A minibinder against a DUF4783 domain-containing protein

Let's begin with the surface the binder covers. It is a stretch of beta strands and adjoining loops on a DUF4783 domain-containing protein from the Bacteroidota/Chlorobiota group, where leucines and aromatic rings lie among acidic and basic side chains. Our binder has 66 residues and lays its first two helices across this surface.

Here is the target: MLKHLLILFFILFCKQINDLESIIESFDIMNSDKIVNFFDNKTQLNIEGNLYQENNYKSSLILDNFFNDNDISSFNIIHKGDSEDKLIYLLGEYLSSDKIYKILIFVEESDKELKIKEIKIDQRQ

And here is the starting binder: DSPRRKVAVYRKLFADIDPRDVEHLDAARWLYRFQVELWNNGGASPELAELIEETRAAVEQLEARR

Here is the predicted structure of the unmutated complex.
């Protein structure tokens, strides 16, 4: 009984790490279809002050437009952590020619799954 | 209770700001904008007001050292 509980905790911990790494990878390769697979029905995009709460298809198009219109070349994670029950945050940067975009991603754990709750993208300054 | 949880995140991000290190200026400015955005979008609270003041002061210190 105790061994099974410890094994279950280990499996759940490894799954959460893999899910978070999968979210980070989807931003790193700039794959909008993979990114929106982590969305739920209420996920918001805030891109340079423009707010969107759309279905996954439209959200994928919005992200593609951002990546393509700005010729985004690379992604870097600056910081990650958690605060309050189940709210995870990722702070990163996208590089575009001579511009830097800061990106803040809120992720919530719900029933053994990670879902993106909000993406905020703003040009630095 | 999303606004309260966001304030907690912004406070953790603020804790990594060193107001004596000019390389933190852009991060401090960026964090300040997110705090003001939350204030303007229904997240106003005494806790956020305090954080906004602390972050603004750090930005001012960093700008003076630039």
């Amino acid at each position: 009984m105790l061994k099974h509980l410890l094994i279950l905790f280990f499996i759940l911990f490894c799954k959460q790490i893999n899910d978070l790494e999968s979210i980070i990878e989807s931003f790193d390769i700039m794959n909008s279809d993979k990114i929106v697979n982590f969305f739920d029905n209420k996920t918001q995009l805030n891109i340079e002050g423009n707010l969107y709460q759309e279905n996954n298809y439209k959200s994928s198009l919005i992200l593609d437009n951002f990546f393509n219109d700005n010729d985004i070349s690379s992604f870097n994670i600056i910081h990650k952590g958690d605060s309050e029950d189940k709210l995870i945050y990722l702070l990163g940067e996208y590089l575009s020619s001579d511009k830097i975009y800061k990106i803040l991603i809120f992720v919530e754990e719900s029933d053994k799954e990670l879902k993106i709750k909000e993406i905020k993208i703003d040009q630095r300054q | 209770d999303s606004p309260r949880r966001k304030v907690a995140v912004y406070r953790k991000l603020f804790a990594d700001i060193d107001p004596r290190d000019v390389e933190h200026l852009d991060a401090a400015r960026w964090l300040y904008r997110f705090q003001v955005e939350l204030w303007n979008n229904g997240g106003a609270s005494p806790e956020l007001a305090e954080l906004i003041e602390e972050t603004r002061a750090a930005v001012e210190q960093l700008e003076a050292r630039r």

All the structures and binding effects we will discuss are computed estimates, and it would take experiments to confirm them. Each candidate is built from and compared with the best design so far, which I call the parent sequence.

We start with D16K, in the binder's first helix, where Asp16 rests against the target's His79 and hydrogen-bonds to it. Placed in the parent sequence, this substitution leaves predicted binding about where it was. The lysine still touches His79 without the hydrogen bond, so that bond seems dispensable. The parent sequence stays as it is.

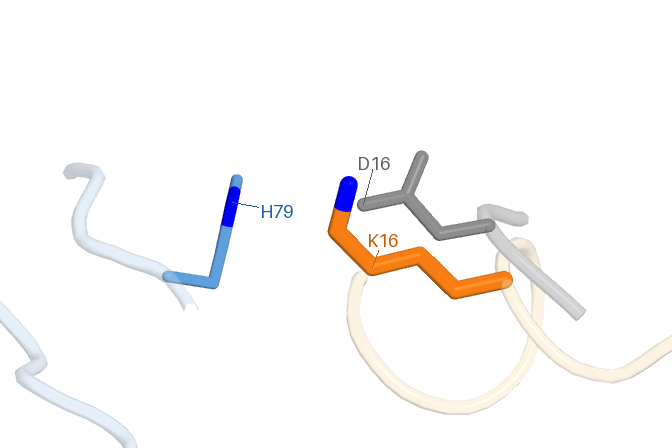
D16K beside the target's His79, with the old side chain in gray, the new one in orange and the target's residues in blue. In every panel, a dashed line is a polar contact in that particular model; the text follows the consensus of the predictions, so the two can differ.

Next is V9T. The binder's Val9, also in the first helix, nestles among the target's Leu87, Tyr89 and Phe106. The verdict is a steep fall in predicted affinity, and no reliable bound arrangement emerges. Threonine is about the size of valine, so the likely cost is putting a hydroxyl in greasy surroundings.

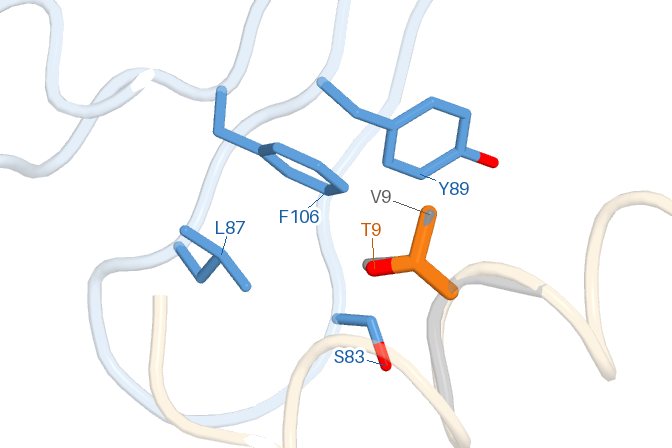
V9T laid onto the earlier pose, with the target's Ser83, Leu87, Tyr89 and Phe106.

One turn along, K12Y replaces a binder lysine that hydrogen-bonds to the backbone of the target's Asp82. Following this substitution, the complex shows badly impaired binding in the prediction. Its geometry is uncertain, but a stiff ring may be unable to reach the backbone as a flexible amine does.

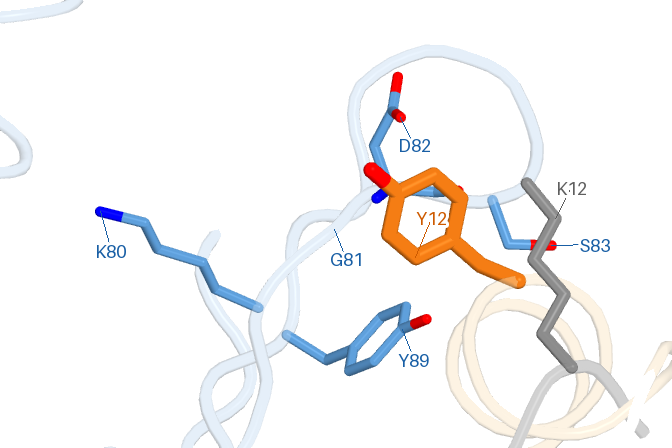
K12Y laid onto the earlier pose, near the target's Asp82, Ser83 and Tyr89.

Now take R4I and Y10W together, both in the first helix. The binder's Arg4 has no lasting contact with the target, while its Tyr10 leans on the target's Phe106. The pair shifts predicted binding unfavorably and leaves the binder's placement in doubt. Tryptophan might crowd the interface, although we cannot separate the two substitutions.

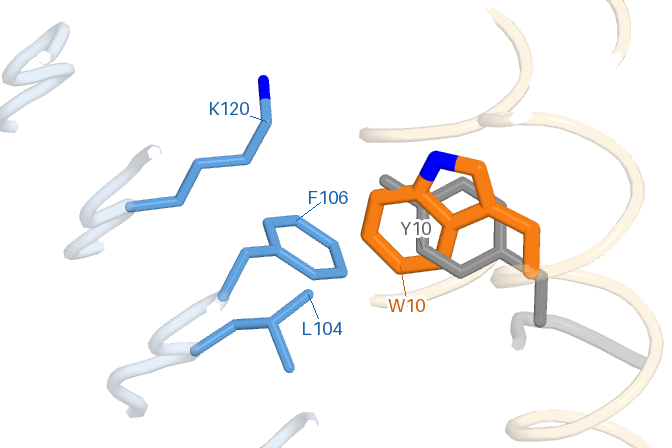
Y10W with the target's Leu104, Phe106 and Lys120.

V9M returns us to the binder's valine among the target's Leu87, Tyr89 and Phe106. Here computed affinity is greatly diminished, with no dependable structure to inspect. Methionine is nonpolar, so greasiness alone is apparently insufficient. This spot probably suits the short, branched shape of valine.

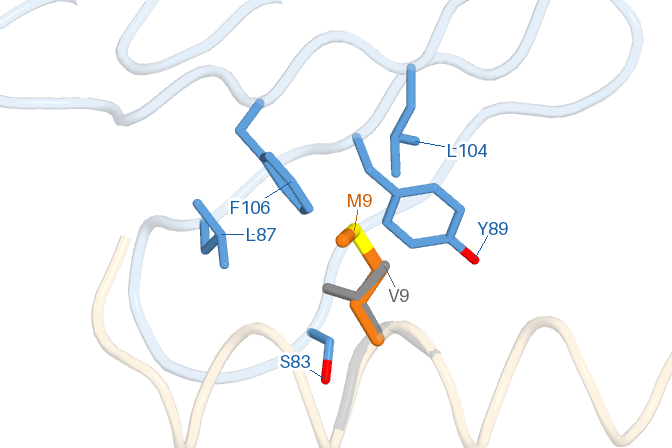
V9M laid onto the earlier pose, among the target's Leu87, Tyr89, Leu104 and Phe106.

What about V9R, which swaps that same valine for a long, charged side chain? Afterward, the complex shows essentially unchanged predicted binding, but the binder sits differently. The arginine forms a salt bridge with the target's Glu84 and touches its Ser83 and its similarly charged Lys86. The new arrangement seems to compensate, which does not mean arginine fits where valine sat. We keep valine.

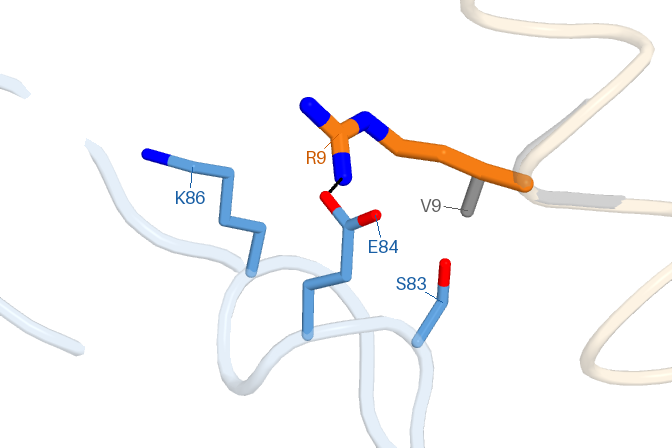
V9R with the target's Ser83, Glu84 and Lys86, the old binder laid onto the new pose.

Over on the second helix, F34S removes a ring that lies against the target's Leu104 and Lys120. In the parent sequence, it leaves modelled binding roughly level. Serine finds no steady partner, and the binder shifts, losing some contacts and gaining others with the target's Ile78, His79 and Tyr89. Those changes may balance out, or the ring may contribute little. Serine is not carried forward.

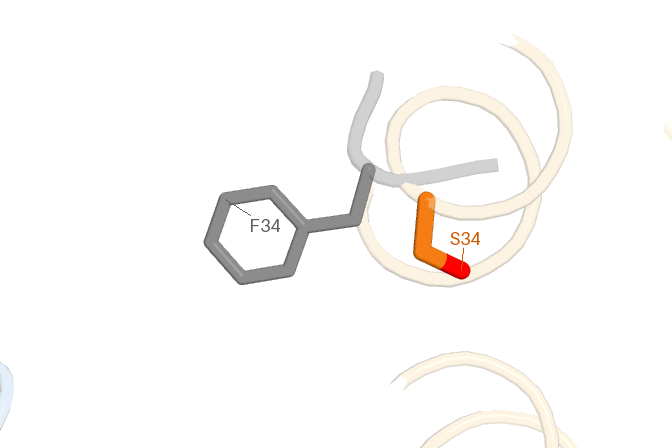
F34S, with the old binder laid onto the new pose.

In the same helix, D26L replaces an aspartate that forms a salt bridge with the target's Arg124. The result is lower predicted affinity than the parent sequence has. We have no trustworthy view of the new contacts, but leucine cannot pair with a charge, which plausibly explains the loss.

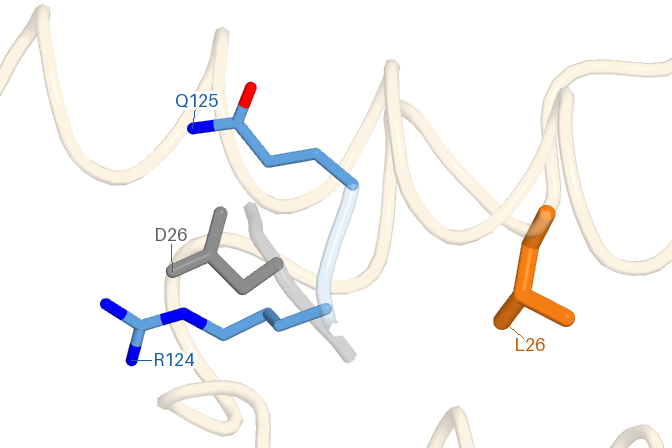
D26L laid onto the earlier pose, beside the target's Arg124 and Gln125.

Back in the first helix, A8K lengthens an alanine that only grazes the target's Ser83. With this substitution, the complex shows improved predicted binding. The lysine reaches Glu84 on a target loop and forms a salt bridge, a likely source of the gain. Meanwhile, the binder's Asp26 trades its bridge to the target's Arg124 for one to Lys102. A8K joins the parent sequence.

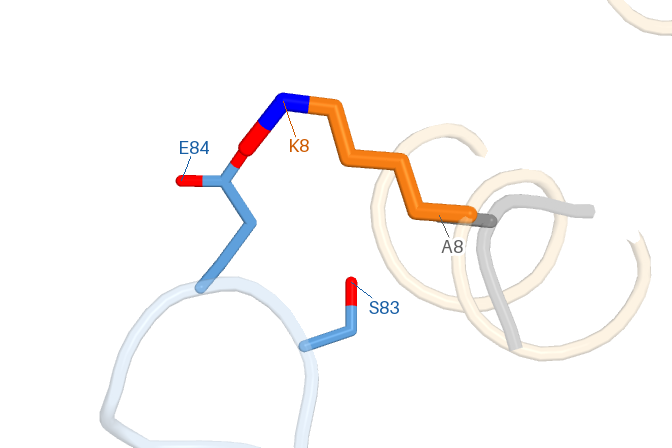
A8K beside the target's Ser83 and Glu84.

E37R reverses a charge in the second helix, where the binder's Glu37 hydrogen-bonds to the target's Asn46 and pairs with its Lys120. Put into the parent sequence, it shifts predicted binding sharply for the worse. No bound arrangement can be trusted, though I would infer that attraction to that lysine has become repulsion.

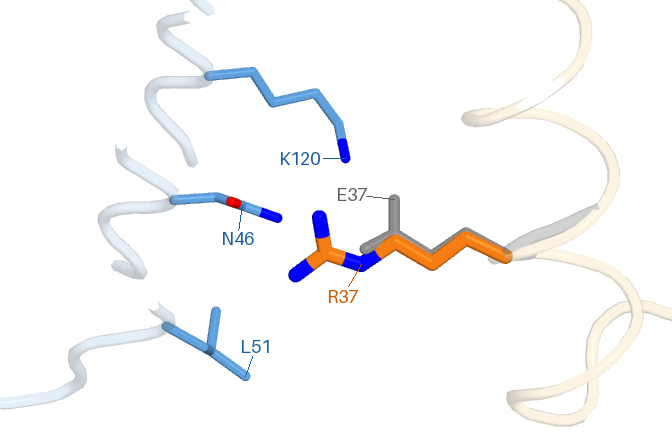
E37R laid onto the earlier pose, with the target's Asn46, Leu51 and Lys120.

The next candidate combines K6N and W30D. The binder's Lys6, in the first helix, touches the target's Phe106 and pairs with Glu118. Its Trp30, in the second, covers the target's Leu91, Lys102, Ile103 and Leu104 and hydrogen-bonds to Asp122. Predicted affinity drops heavily, and the binder's position is unresolved. Replacing a broad ring with a charge over leucines looks costly, but neither substitution is tested alone.

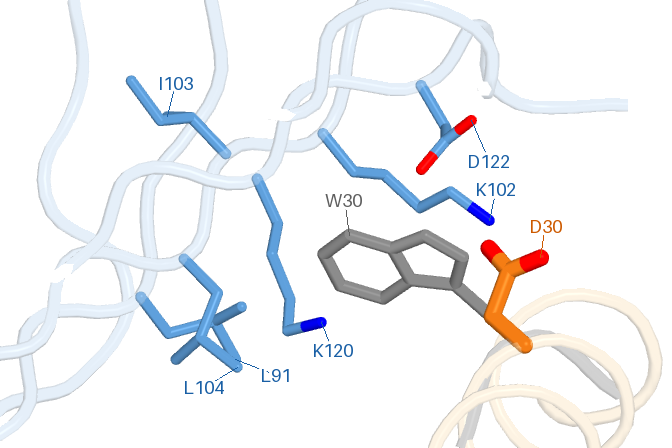
W30D laid onto the earlier pose, near the target's Leu91, Lys102, Leu104 and Asp122.

With K8Y we exchange the binder lysine that pairs with the target's Glu84. The modelled complex then shows much weaker binding. Tyrosine touches the target's Ser83 and Glu84 but makes no salt bridge, and polar contacts rearrange along the second helix. Since lysine beats both alanine and tyrosine, charge seems more useful here than bulk.

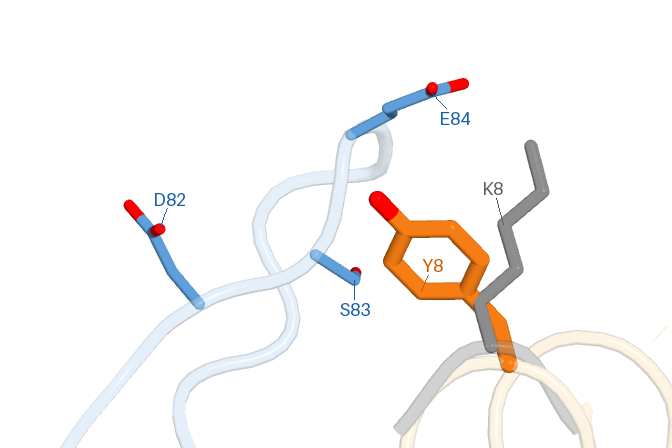
K8Y with the target's Asp82, Ser83 and Glu84.

K12L revisits the binder lysine that reaches the backbone of the target's Asp82. Introduced into the parent sequence, it has a strongly unfavorable effect on computed binding, and we get no reliable structure. Leucine's side chain cannot donate a hydrogen bond. Taken with the tyrosine result, this suggests a preference for something long, flexible and positively charged.

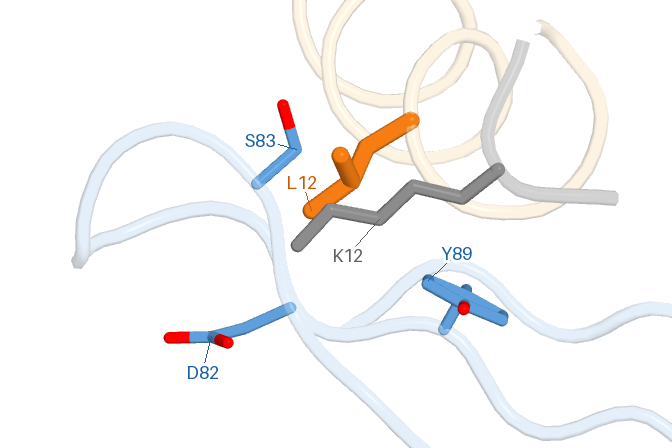
K12L laid onto the earlier pose, near the target's Asp82, Ser83 and Tyr89.

Now we move to the binder's amino terminus for D1V, where Asp1 has no consistent partner on the target. The verdict is improved predicted affinity. Valine settles against the target's Leu87 and Phe106, and its backbone hydrogen-bonds to the target's Glu118. The added nonpolar cover probably helps, even though the binder's Lys8 loses its salt bridge and its Tyr10 leaves the target's Phe106. We carry D1V forward.

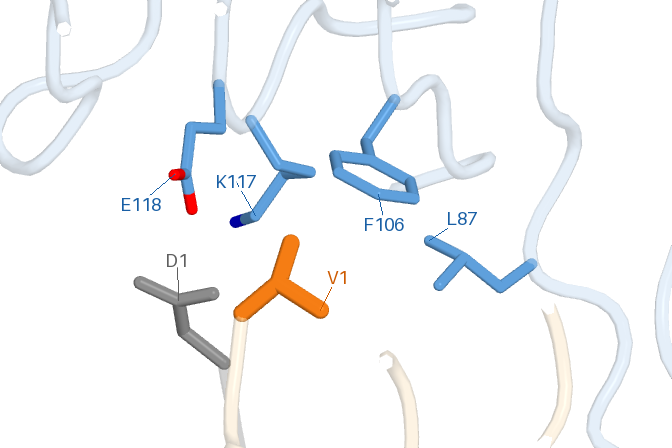
D1V with the target's Leu87, Phe106, Lys117 and Glu118, the old binder laid onto the new pose.

K6R changes the binder lysine that lies on the target's Phe106 and pairs with Glu118. Following the swap, predicted binding is about the same. Arginine reproduces both contacts, presumably because it also offers a long chain with a positive tip. The parent sequence keeps lysine.

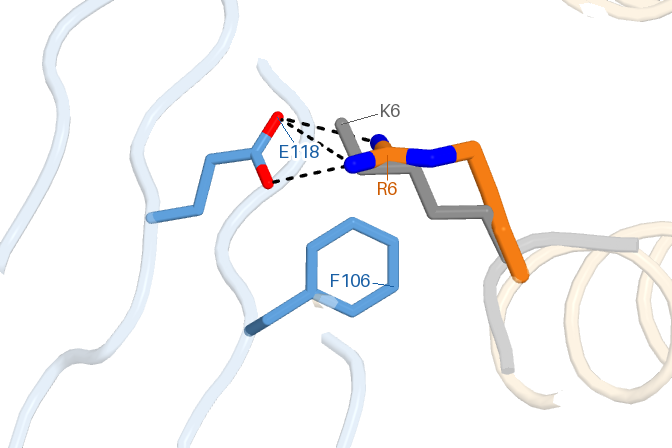
K6R beside the target's Phe106 and Glu118.

Consider F34D, at a binder ring that now touches the target's Leu104, Lys120 and Asp122. Placed in the parent sequence, it shifts predicted binding favorably. Aspartate forms a salt bridge with Lys120, despite the nearby negative charge of Asp122. Serine brought no gain in an earlier background, so the charge pair is a likelier explanation than simply losing the ring. F34D is kept.

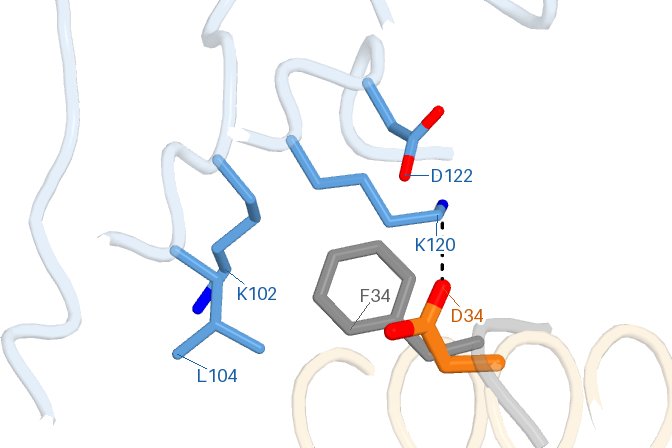
F34D among the target's Lys102, Leu104, Lys120 and Asp122.

R5W takes us to the first helix. The binder's Arg5 forms salt bridges with the target's Asp85 and Glu108, hydrogen-bonds to the Asp85 backbone and touches Leu87. Computed affinity comes out diminished. Tryptophan meets the target's Leu87, Phe106, Val107 and Lys117, but this apparently cannot repay the lost polar network, and the binder's Val1 also loses its backbone hydrogen bond. Arginine stays.

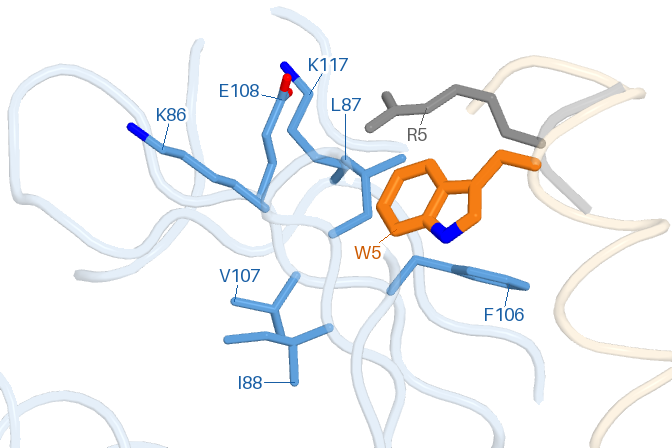
R5W with the target's Leu87, Phe106, Val107, Glu108 and Lys117.

Another candidate pairs D16K with A27L. The binder's Asp16 hydrogen-bonds to the target's His79, while its Ala27, in the second helix, makes no regular contact. Following both substitutions, the complex shows improved predicted binding. The lysine stays against His79, the leucine just brushes the target's His79, Leu91 and Lys102, and the binder's Asp26 gains a bridge to that Lys102. D16K alone was neutral, which hints at the leucine, but that was a different parent sequence, and these light contacts do not settle the cause. Both go forward.

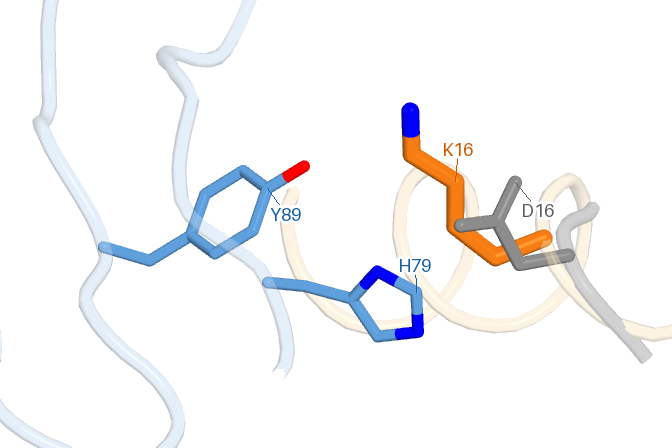
D16K with the target's His79 and Tyr89.

K6I puts a branched, uncharged side chain in place of the binder lysine that contacts the target's Phe106 and Glu118. In the parent sequence, it leaves expected binding much as it was. Isoleucine keeps the contact with Phe106 and gives up the salt bridge, suggesting that the charge is optional here. We stay with lysine.

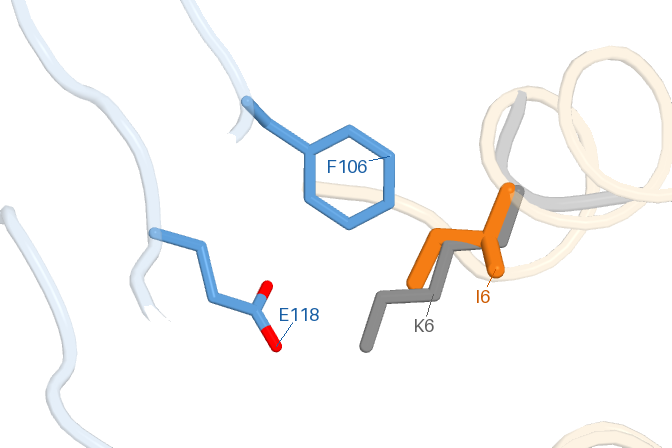
K6I beside the target's Phe106 and Glu118.

That brings us to the best design of the series, which carries D1V, A8K, D16K, A27L and F34D and is predicted to bind far better than the start.

Its sequence is: VSPRRKVKVYRKLFAKIDPRDVEHLDLARWLYRDQVELWNNGGASPELAELIEETRAAVEQLEARR

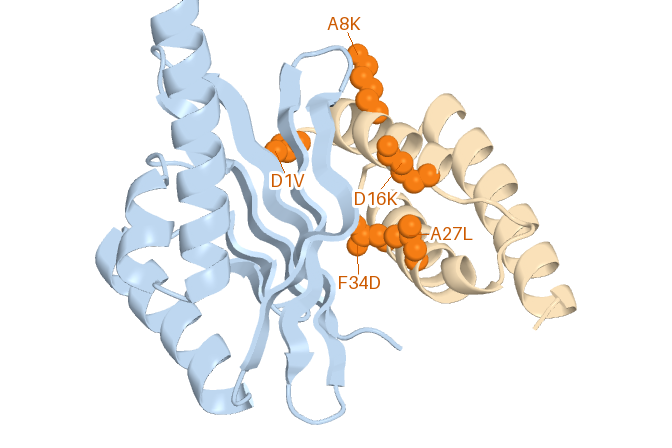
The whole final complex, with the target in pale blue, the binder in pale orange and the side chains that differ from the start as orange spheres.

So what does this target want from a binder? The predictions favor well-fitted nonpolar cover for its strands. The binder's compact Val9 meets the target's Leu87, Tyr89 and Phe106, with Val1 extending that cover from the binder's terminus. The binder's Leu13 and broad Trp30 cover the area around the target's Leu91, though neither is tested alone. At binder position 6, lysine, arginine and isoleucine all reach the target's Phe106 and serve about equally.

Around that center, the predictions favor complementary charges. On the first helix, that means Arg5 for the target's Asp85 and Glu108, and lysines at positions 8 and 12, although their earlier polar contacts do not persist in the final model. On the second helix, it means an acid at position 26 for the target's Lys102 and Arg124, and acids at 34 and 37 for its Lys120. The binder's Lys16 and Leu27 are favored as a pair.

The same predictions advise against threonine or methionine at binder position 9, a reversed charge at 37, and trading the charged side chains at 5, 8, 12 or 26 for aromatic or greasy ones.